Mutating a minibinder against a DNA alkylation repair protein

The target is a DNA alkylation repair protein from Candidatus Gottesmanbacteria.

Target sequence: MNIKFERDTLLGQLKSNSRVAVSKLRTIARNWVRENKEIDSKTFIELLDLLYSGPSREEKVLASMIVGLFPTHLVTLKEARLDLWLGQLAGWEEVDSVCDEIDIWFRADQKGREHLLRVWNRHSQIEKRRASLVVLCSSVSKDSSVYLADLSFECIDILKGETHAMITKAISWLLRSLIKYHKNEVEKYLKQNAATLPKIAVREVARKLETGKK

Starting binder, 63 residues: MKLTKEQAKVILDSLEKAARNGDSKEMKELIAEMKKALKSDDEDFEKQLKKFQKFYLDILADR

A model of the two together, with the target as the first chain:
Amino acid sequence: MNIKFERDTLLGQLKSNSRVAVSKLRTIARNWVRENKEIDSKTFIELLDLLYSGPSREEKVLASMIVGLFPTHLVTLKEARLDLWLGQLAGWEEVDSVCDEIDIWFRADQKGREHLLRVWNRHSQIEKRRASLVVLCSSVSKDSSVYLADLSFECIDILKGETHAMITKAISWLLRSLIKYHKNEVEKYLKQNAATLPKIAVREVARKLETGKK
Amino acid sequence: MKLTKEQAKVILDSLEKAARNGDSKEMKELIAEMKKALKSDDEDFEKQLKKFQKFYLDILADR
Repeated sequence: MNIKFERDTLLGQLKSNSRVAVSKLRTIARNWVRENKEIDSKTFIELLDLLYSGPSREEKVLASMIVGLFPTHLVTLKEARLDLWLGQLAGWEEVDSVCDEIDIWFRADQKGREHLLRVWNRHSQIEKRRASLVVLCSSVSKDSSVYLADLSFECIDILKGETHAMITKAISWLLRSLIKYHKNEVEKYLKQNAATLPKIAVREVARKLETGKK
Repeated sequence: MKLTKEQAKVILDSLEKAARNGDSKEMKELIAEMKKALKSDDEDFEKQLKKFQKFYLDILADR
């Protein structure tokens, strides 16, 4: 496989001067996977390294969509590879695209892979700090374990003093996601931490606890 | 590629989730067969999981 040619083929389907809808990006990724089902792990990693190092939002979102369509390649990735890719991201759309797909990577070895989430949670790059919360949003929605709830509250505690919307909105999202299986713990946490939590998180979490609506 | 049973279980749960939104009876039956295969010996398990992944990617890519 010529990975430069495949990257150029993927990008050739994008408009040069405008944002591309997520639904079109998803169609492009699915069509590419249909033609490349037999990609080996080495070539998969090389293609994704190339896409994630590209300058466009669309390349990085496409990369994340392709990652999610190869779950057996995904769950075997080393943490250093995911850390490298996340380091290439900028802004919510790119971070959330990766986090939507990699929750199965984390859930496949939660104890062994917790280290990466803790490194991200304290990282200087805001995108990695956001990812430490957003990956947990998916996990706590699917798994009622006290372990995931405790990890989530710890990660929120570290970040709750930040004011940037990328962090404050992710805190709100994770607390709201925890309500499904840990409503009483979220109520207690909100009561104990209302003065130190972001105002948007306090408001949105209180609303969901009262009404069941986001 | 060599997967642990926990990795394979997470993948199968993910594939079941992807299959629930209006998928055919044949796809649901295939997923049930692959869940049964997770109980086989380690060599058979890895062979059948690789076969299942390939087949599931065909279905997913055709959507």

The target's site is mostly helical. It offers the nonpolar Val33, Leu69, Phe70, Pro71, Val75, Ile104 and Ala108, the polar Thr72 and Thr76, the acidic Glu38, and basic residues including Arg30, Arg34, Lys37, Arg107 and Lys142.

All structures and binding outcomes here are computed, not measured. Each candidate adds binder mutations to the best design so far and is compared with it.

Q: Does the candidate with Lys17Arg, Leu57Ile and Arg63Val weaken or strengthen association with the target?

A: It greatly strengthens predicted association, and all three mutations are kept. The starting binder cannot be placed reliably. Now Ile57 rests against target Val33, Lys37 and Phe70, Arg17 hydrogen-bonds to the target's Lys142 backbone, and the Val63 backbone bonds to target Arg30. No single mutation can be credited.

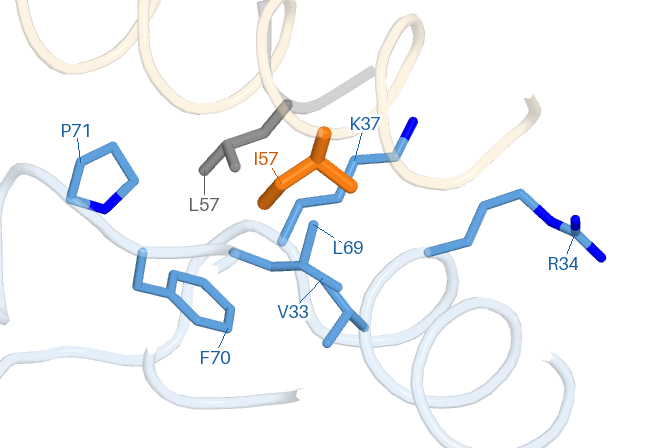
Leu57Ile, old side chain gray and new orange, with target residues including Val33, Lys37 and Phe70 in blue. Dashes in these pictures mark polar contacts in a single prediction; the text goes by what most predictions agree on, which may be fewer bonds.

Q: Leu3Glu, Gln7Leu and Lys54His would impair recognition of the target. True?

A: True, predicted recognition falls sharply, and no dependable pose remains. Previously, Leu3 touches target Thr72, Val75 and Thr76, Gln7 bonds to the Val75 backbone, and Lys54 pairs with target Glu38. Putting a charge into a packed patch and removing a salt bridge may both hurt.

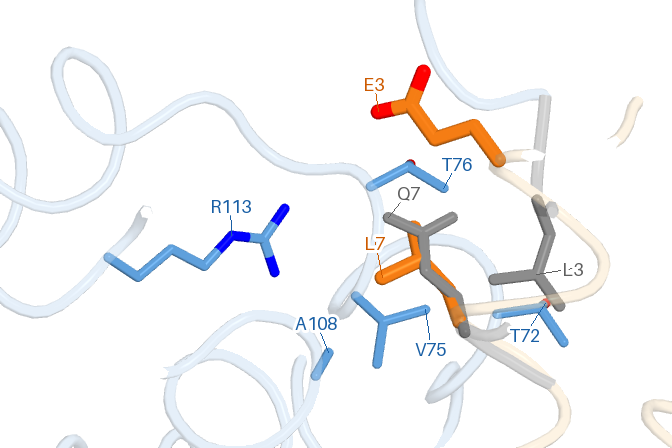
Gln7Leu and Leu3Glu with target Thr72, Val75 and Thr76.

Q: How would Ile11Ser, Ile57Tyr and Leu60Ser change engagement with the target?

A: Modelled engagement weakens greatly, and the binder's placement becomes uncertain. Small, polar serines probably cannot replace Ile11 against target Pro71, Thr72, Val75 and Ile104, or Leu60 against target Leu69. Tyrosine may also crowd the space Ile57 fills.

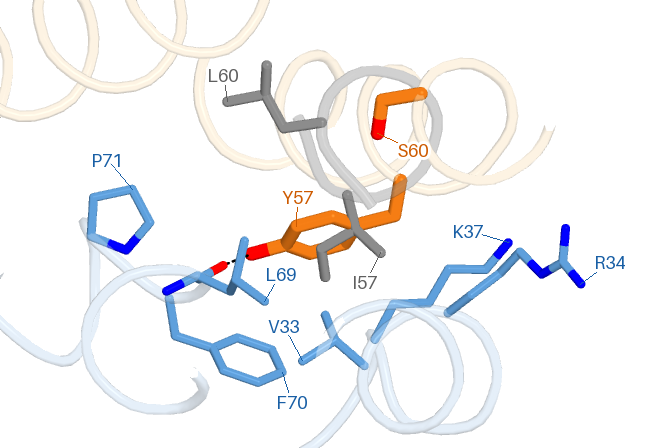
Ile57Tyr and Leu60Ser with target Val33, Leu69 and Phe70.

Q: Before I order Ala37Ile, does it hurt binding?

A: Yes, predicted binding suffers. Neither residue at this position in the binder's second helix makes lasting contact with the target, so contacts do not explain the loss.

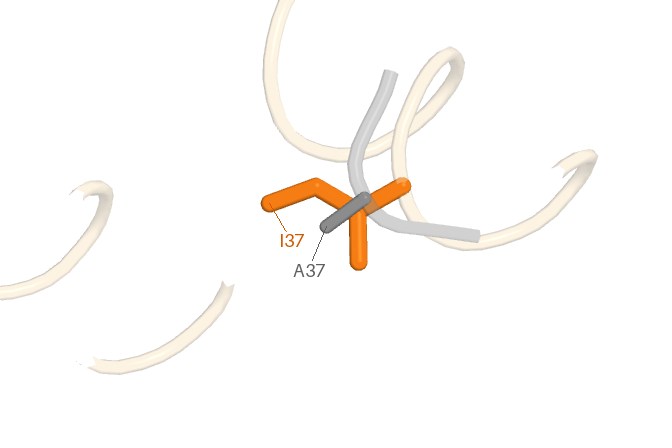
Ala37Ile, with no target residue near enough to draw.

Q: Would the binder bind better or worse after Gln7Met?

A: Better, by prediction, and Met7 is kept. This first-helix position gives up its hydrogen bond to the target's Val75 backbone but now touches both Val75 and Ala108, nonpolar neighbours that plausibly suit methionine. Binder Gln53 also gains a bond to the target's Thr72 backbone.

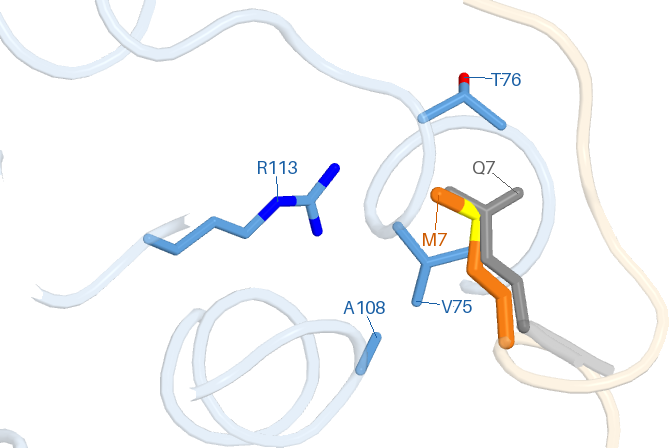
Gln7Met with target Val75 and Ala108.

Q: Does Leu60Val weaken or strengthen association?

A: It strengthens computed association and is carried forward. In the third helix, leucine grazes target Arg30 and Leu69, and valine only Leu69. Binder Gln53 gains packing against target Thr72, so the benefit may be indirect.

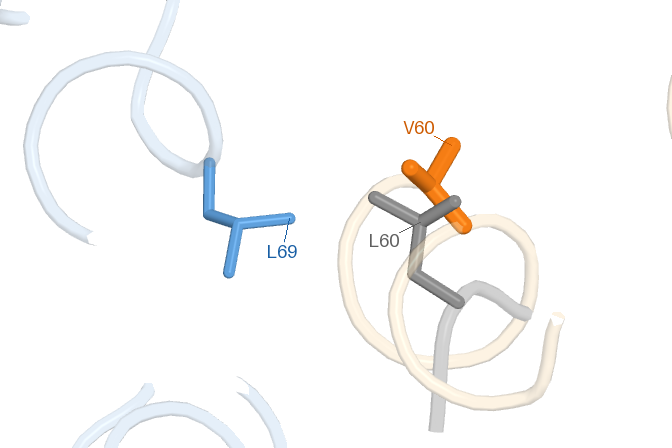
Leu60Val with target Leu69.

Q: Arg17His, Val60Gln and Asp62Asn would impair recognition. True?

A: Not true; predicted recognition improves, making this the best design so far. His17 still lies against target Lys142, without the backbone bond but also without a full positive charge near target Arg107. That relief may contribute, although binder Asp13 loses its salt bridge to Arg107. Gln60 stays peripheral, and Asn62 replaces a salt bridge to target Arg34 with a hydrogen bond.

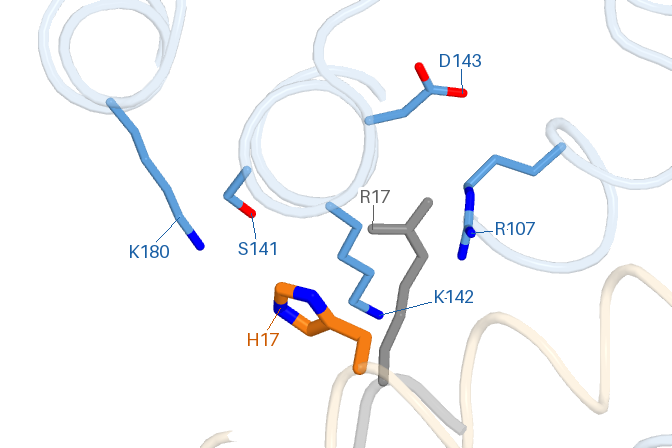
Arg17His with target Arg107 and Lys142.

Q: How would Lys2Glu change engagement?

A: Expected engagement is about the same, so Lys2 stays. Either loop residue only brushes target Thr76, which may be why reversing the charge matters little.

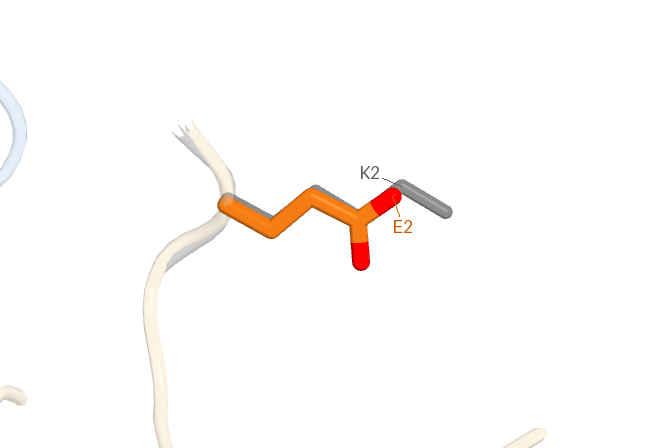
Lys2Glu, with no target residue near enough to draw.

Q: Before I order His17Arg, Gln53His and Ala61Val together, do they hurt binding?

A: Yes, predicted binding suffers badly. Arg17 again sits near the like-charged target Arg107, and His53 loses glutamine's bonds to the target backbone at Leu69 and Thr72. Val61 adds contact with target Val33, apparently without compensating.

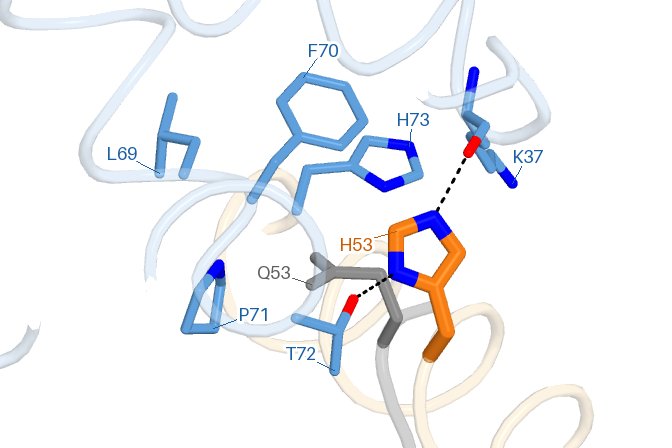
Gln53His with target Lys37, Leu69, Phe70 and Thr72.

Q: Would the binder bind better or worse after Gln53His alone?

A: Far worse, the prediction says. Histidine keeps the contact with target Phe70 and the bond to the Thr72 side chain. However, it loses packing on Thr72 and trades backbone bonds at target Leu69 and Thr72 for one at Lys37. Glutamine's flexible amide seems to fit where a rigid ring cannot.

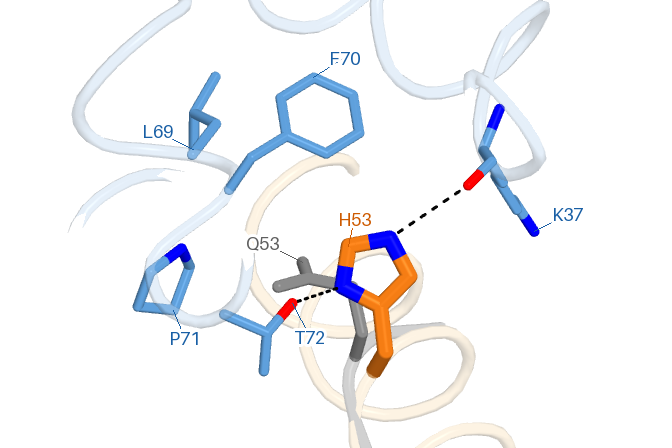
Gln53His with target Leu69, Phe70, Pro71 and Thr72.

Q: Does the candidate with Ser14His, His17Arg and Lys50Leu weaken or strengthen association?

A: It weakens modelled association. His14 packs against target Ile104, which serine only skims, and Leu50 newly reaches target Thr72. But binder Leu3 and Phe52 lose Thr72, Leu3 also loses target Val75, and Arg17 sits near target Arg107 without holding Lys142. The new contacts may displace more useful ones.

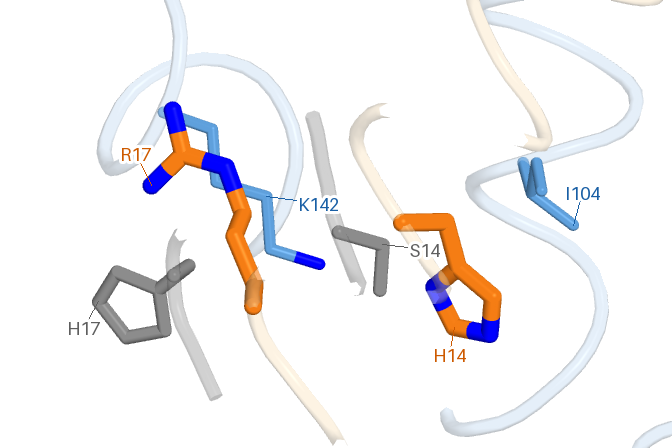
His17Arg and Ser14His with target Ile104 and Lys142, the old binder overlaid on the new pose.

Q: Gln53His, Lys54Leu and Ala61Val would impair recognition. True?

A: True, predicted recognition is impaired. His53 again loses glutamine's backbone bonds, Leu54 exchanges the salt bridge with target Glu38 for packing on target Lys37, and Val61 reaches target Val33. The loss is smaller than with Gln53His alone, so the added packing may partly offset it.

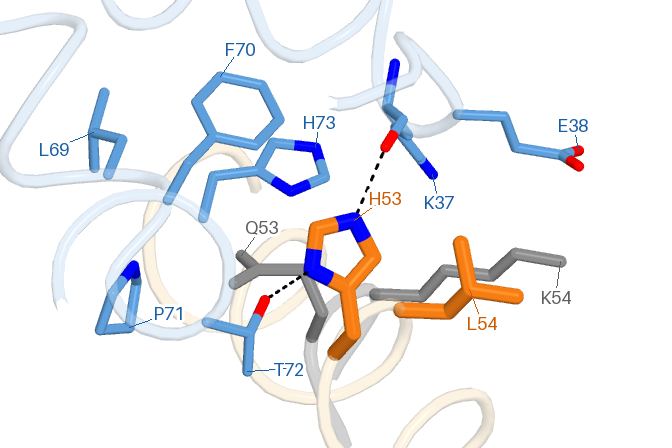
Gln53His and Lys54Leu with target Lys37, Glu38 and Thr72.

Q: How would Ile57Met change engagement?

A: It greatly weakens computed engagement. Methionine retains target Val33, Lys37 and Phe70 and swaps Arg34 for Leu69. That modest shift hardly explains so large a loss, but isoleucine's compact, branched shape may fit better.

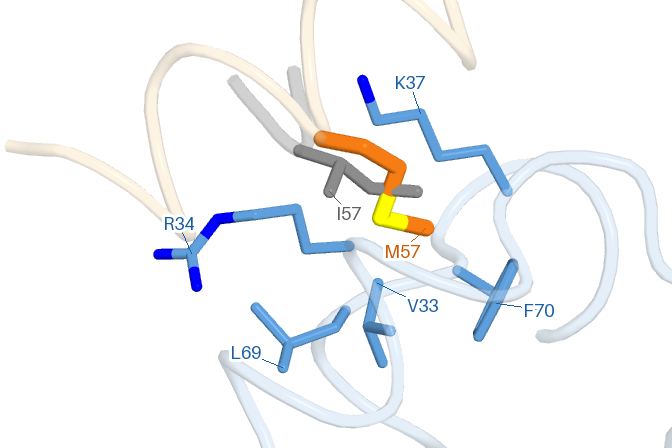
Ile57Met with target Val33, Arg34, Lys37, Leu69 and Phe70.

Q: Before Lys39Asn goes on the order sheet, does it hurt binding?

A: No, it is predicted to be essentially neutral, and it is not kept. This second-helix position has no persistent target contact before or after.

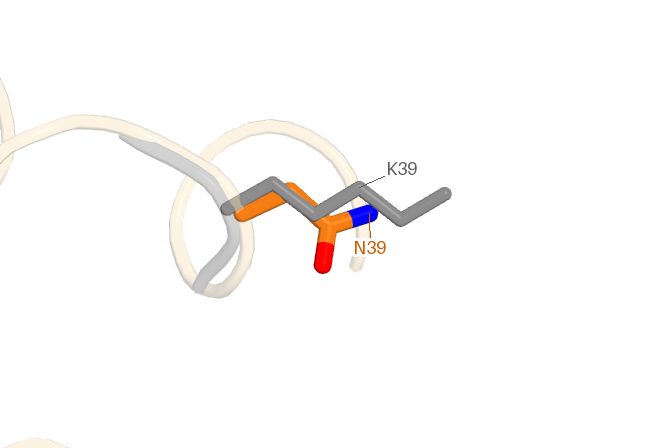
Lys39Asn, with no target residue near enough to draw.

Q: Would the binder bind better or worse after Val63Ala?

A: Neither; binding is expected to be similar, and Val63 stays. The last residue loses its backbone bond to target Arg30 and merely grazes it, suggesting that the bond contributes little.

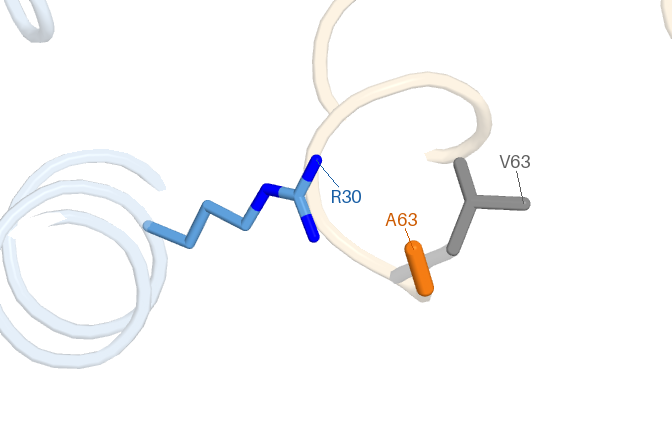
Val63Ala with target Arg30.

Q: Does Tyr56Trp weaken or strengthen association?

A: It weakens predicted association severely. Tyrosine in the third helix covers target Leu69 and Pro71, whereas tryptophan keeps only Pro71. Binder Ala61 also loses target Arg30. Despite contacts gained elsewhere, the larger ring probably seats poorly.

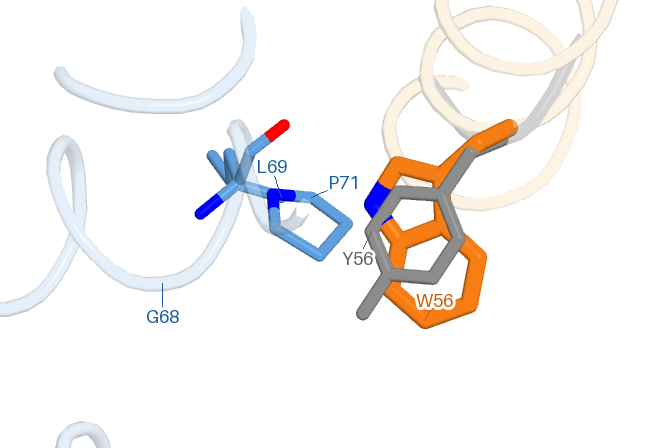
Tyr56Trp with target Gly68, Leu69 and Pro71.

Q: His17Arg, Glu26Asp and Ala61Val would impair recognition. True?

A: True, modelled recognition declines. Arg17 returns a positive charge beside target Arg107, Val61 adds target Leu69, and binder Ile57 loses target Arg34. Position 26 has no stable contact either way. Repulsion or shifted packing could be responsible.

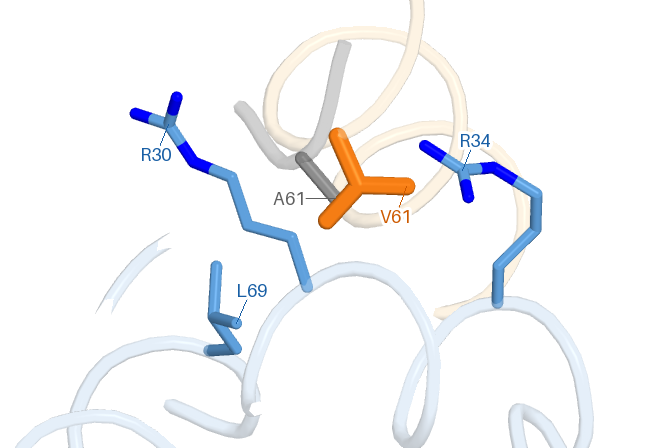
Ala61Val with target Arg30, Arg34 and Leu69.

Q: How would Asp13Glu change engagement?

A: It leaves predicted engagement essentially unchanged and is not adopted. Both acids make only glancing contact with target Arg107, so extra length seems to add nothing.

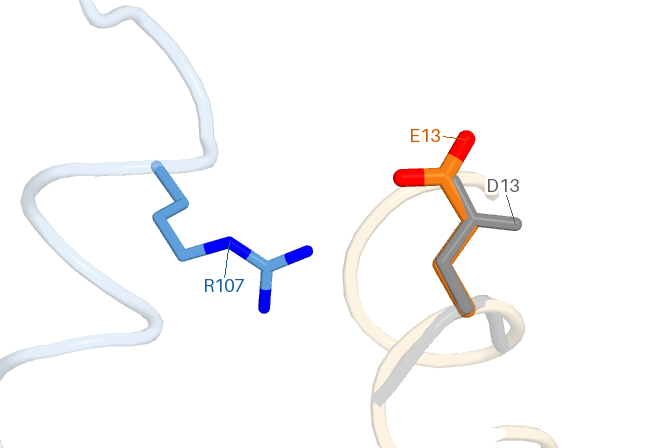
Asp13Glu with target Arg107.

The best design overall carries Gln7Met, Lys17His, Leu57Ile, Leu60Gln, Asp62Asn and Arg63Val. It has a confidently modelled interface and is predicted to bind far better than the start.

Final sequence: MKLTKEMAKVILDSLEHAARNGDSKEMKELIAEMKKALKSDDEDFEKQLKKFQKFYIDIQANV

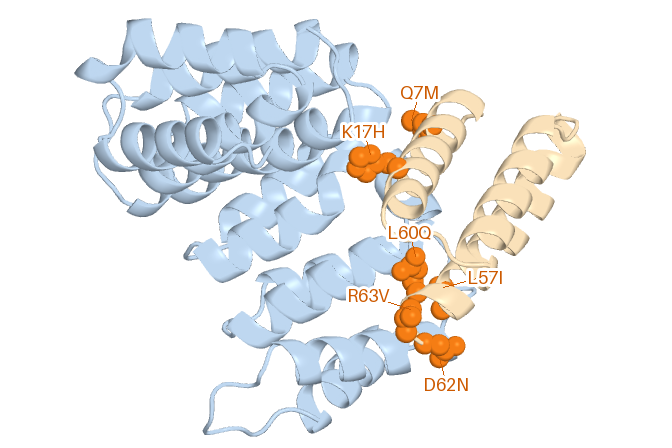
The final complex, target pale blue and binder pale orange, with side chains that differ from the start as orange spheres.

The predictions favor a closely fitted third helix. Binder Gln53 supplies an amide for the target backbone at Leu69 and Thr72, Tyr56 a ring across target Leu69 and Pro71, and Ile57 a branched nonpolar side chain against target Val33 and Phe70. Histidine, tryptophan and methionine, respectively, are each costly there. In the first helix, nonpolar Met7 is favored over glutamine beside target Val75 and Ala108.

Less certainly, because these changes come only in combination, the predictions favor keeping binder Leu3 and Ile11 nonpolar, Ala61 small and Lys54 positive opposite target Glu38, while avoiding arginine at binder position 17 near target Arg107. Binder positions 2, 13, 39 and 63 tolerate the mutations tried, but isoleucine at binder position 37 is disfavored even without a steady target contact.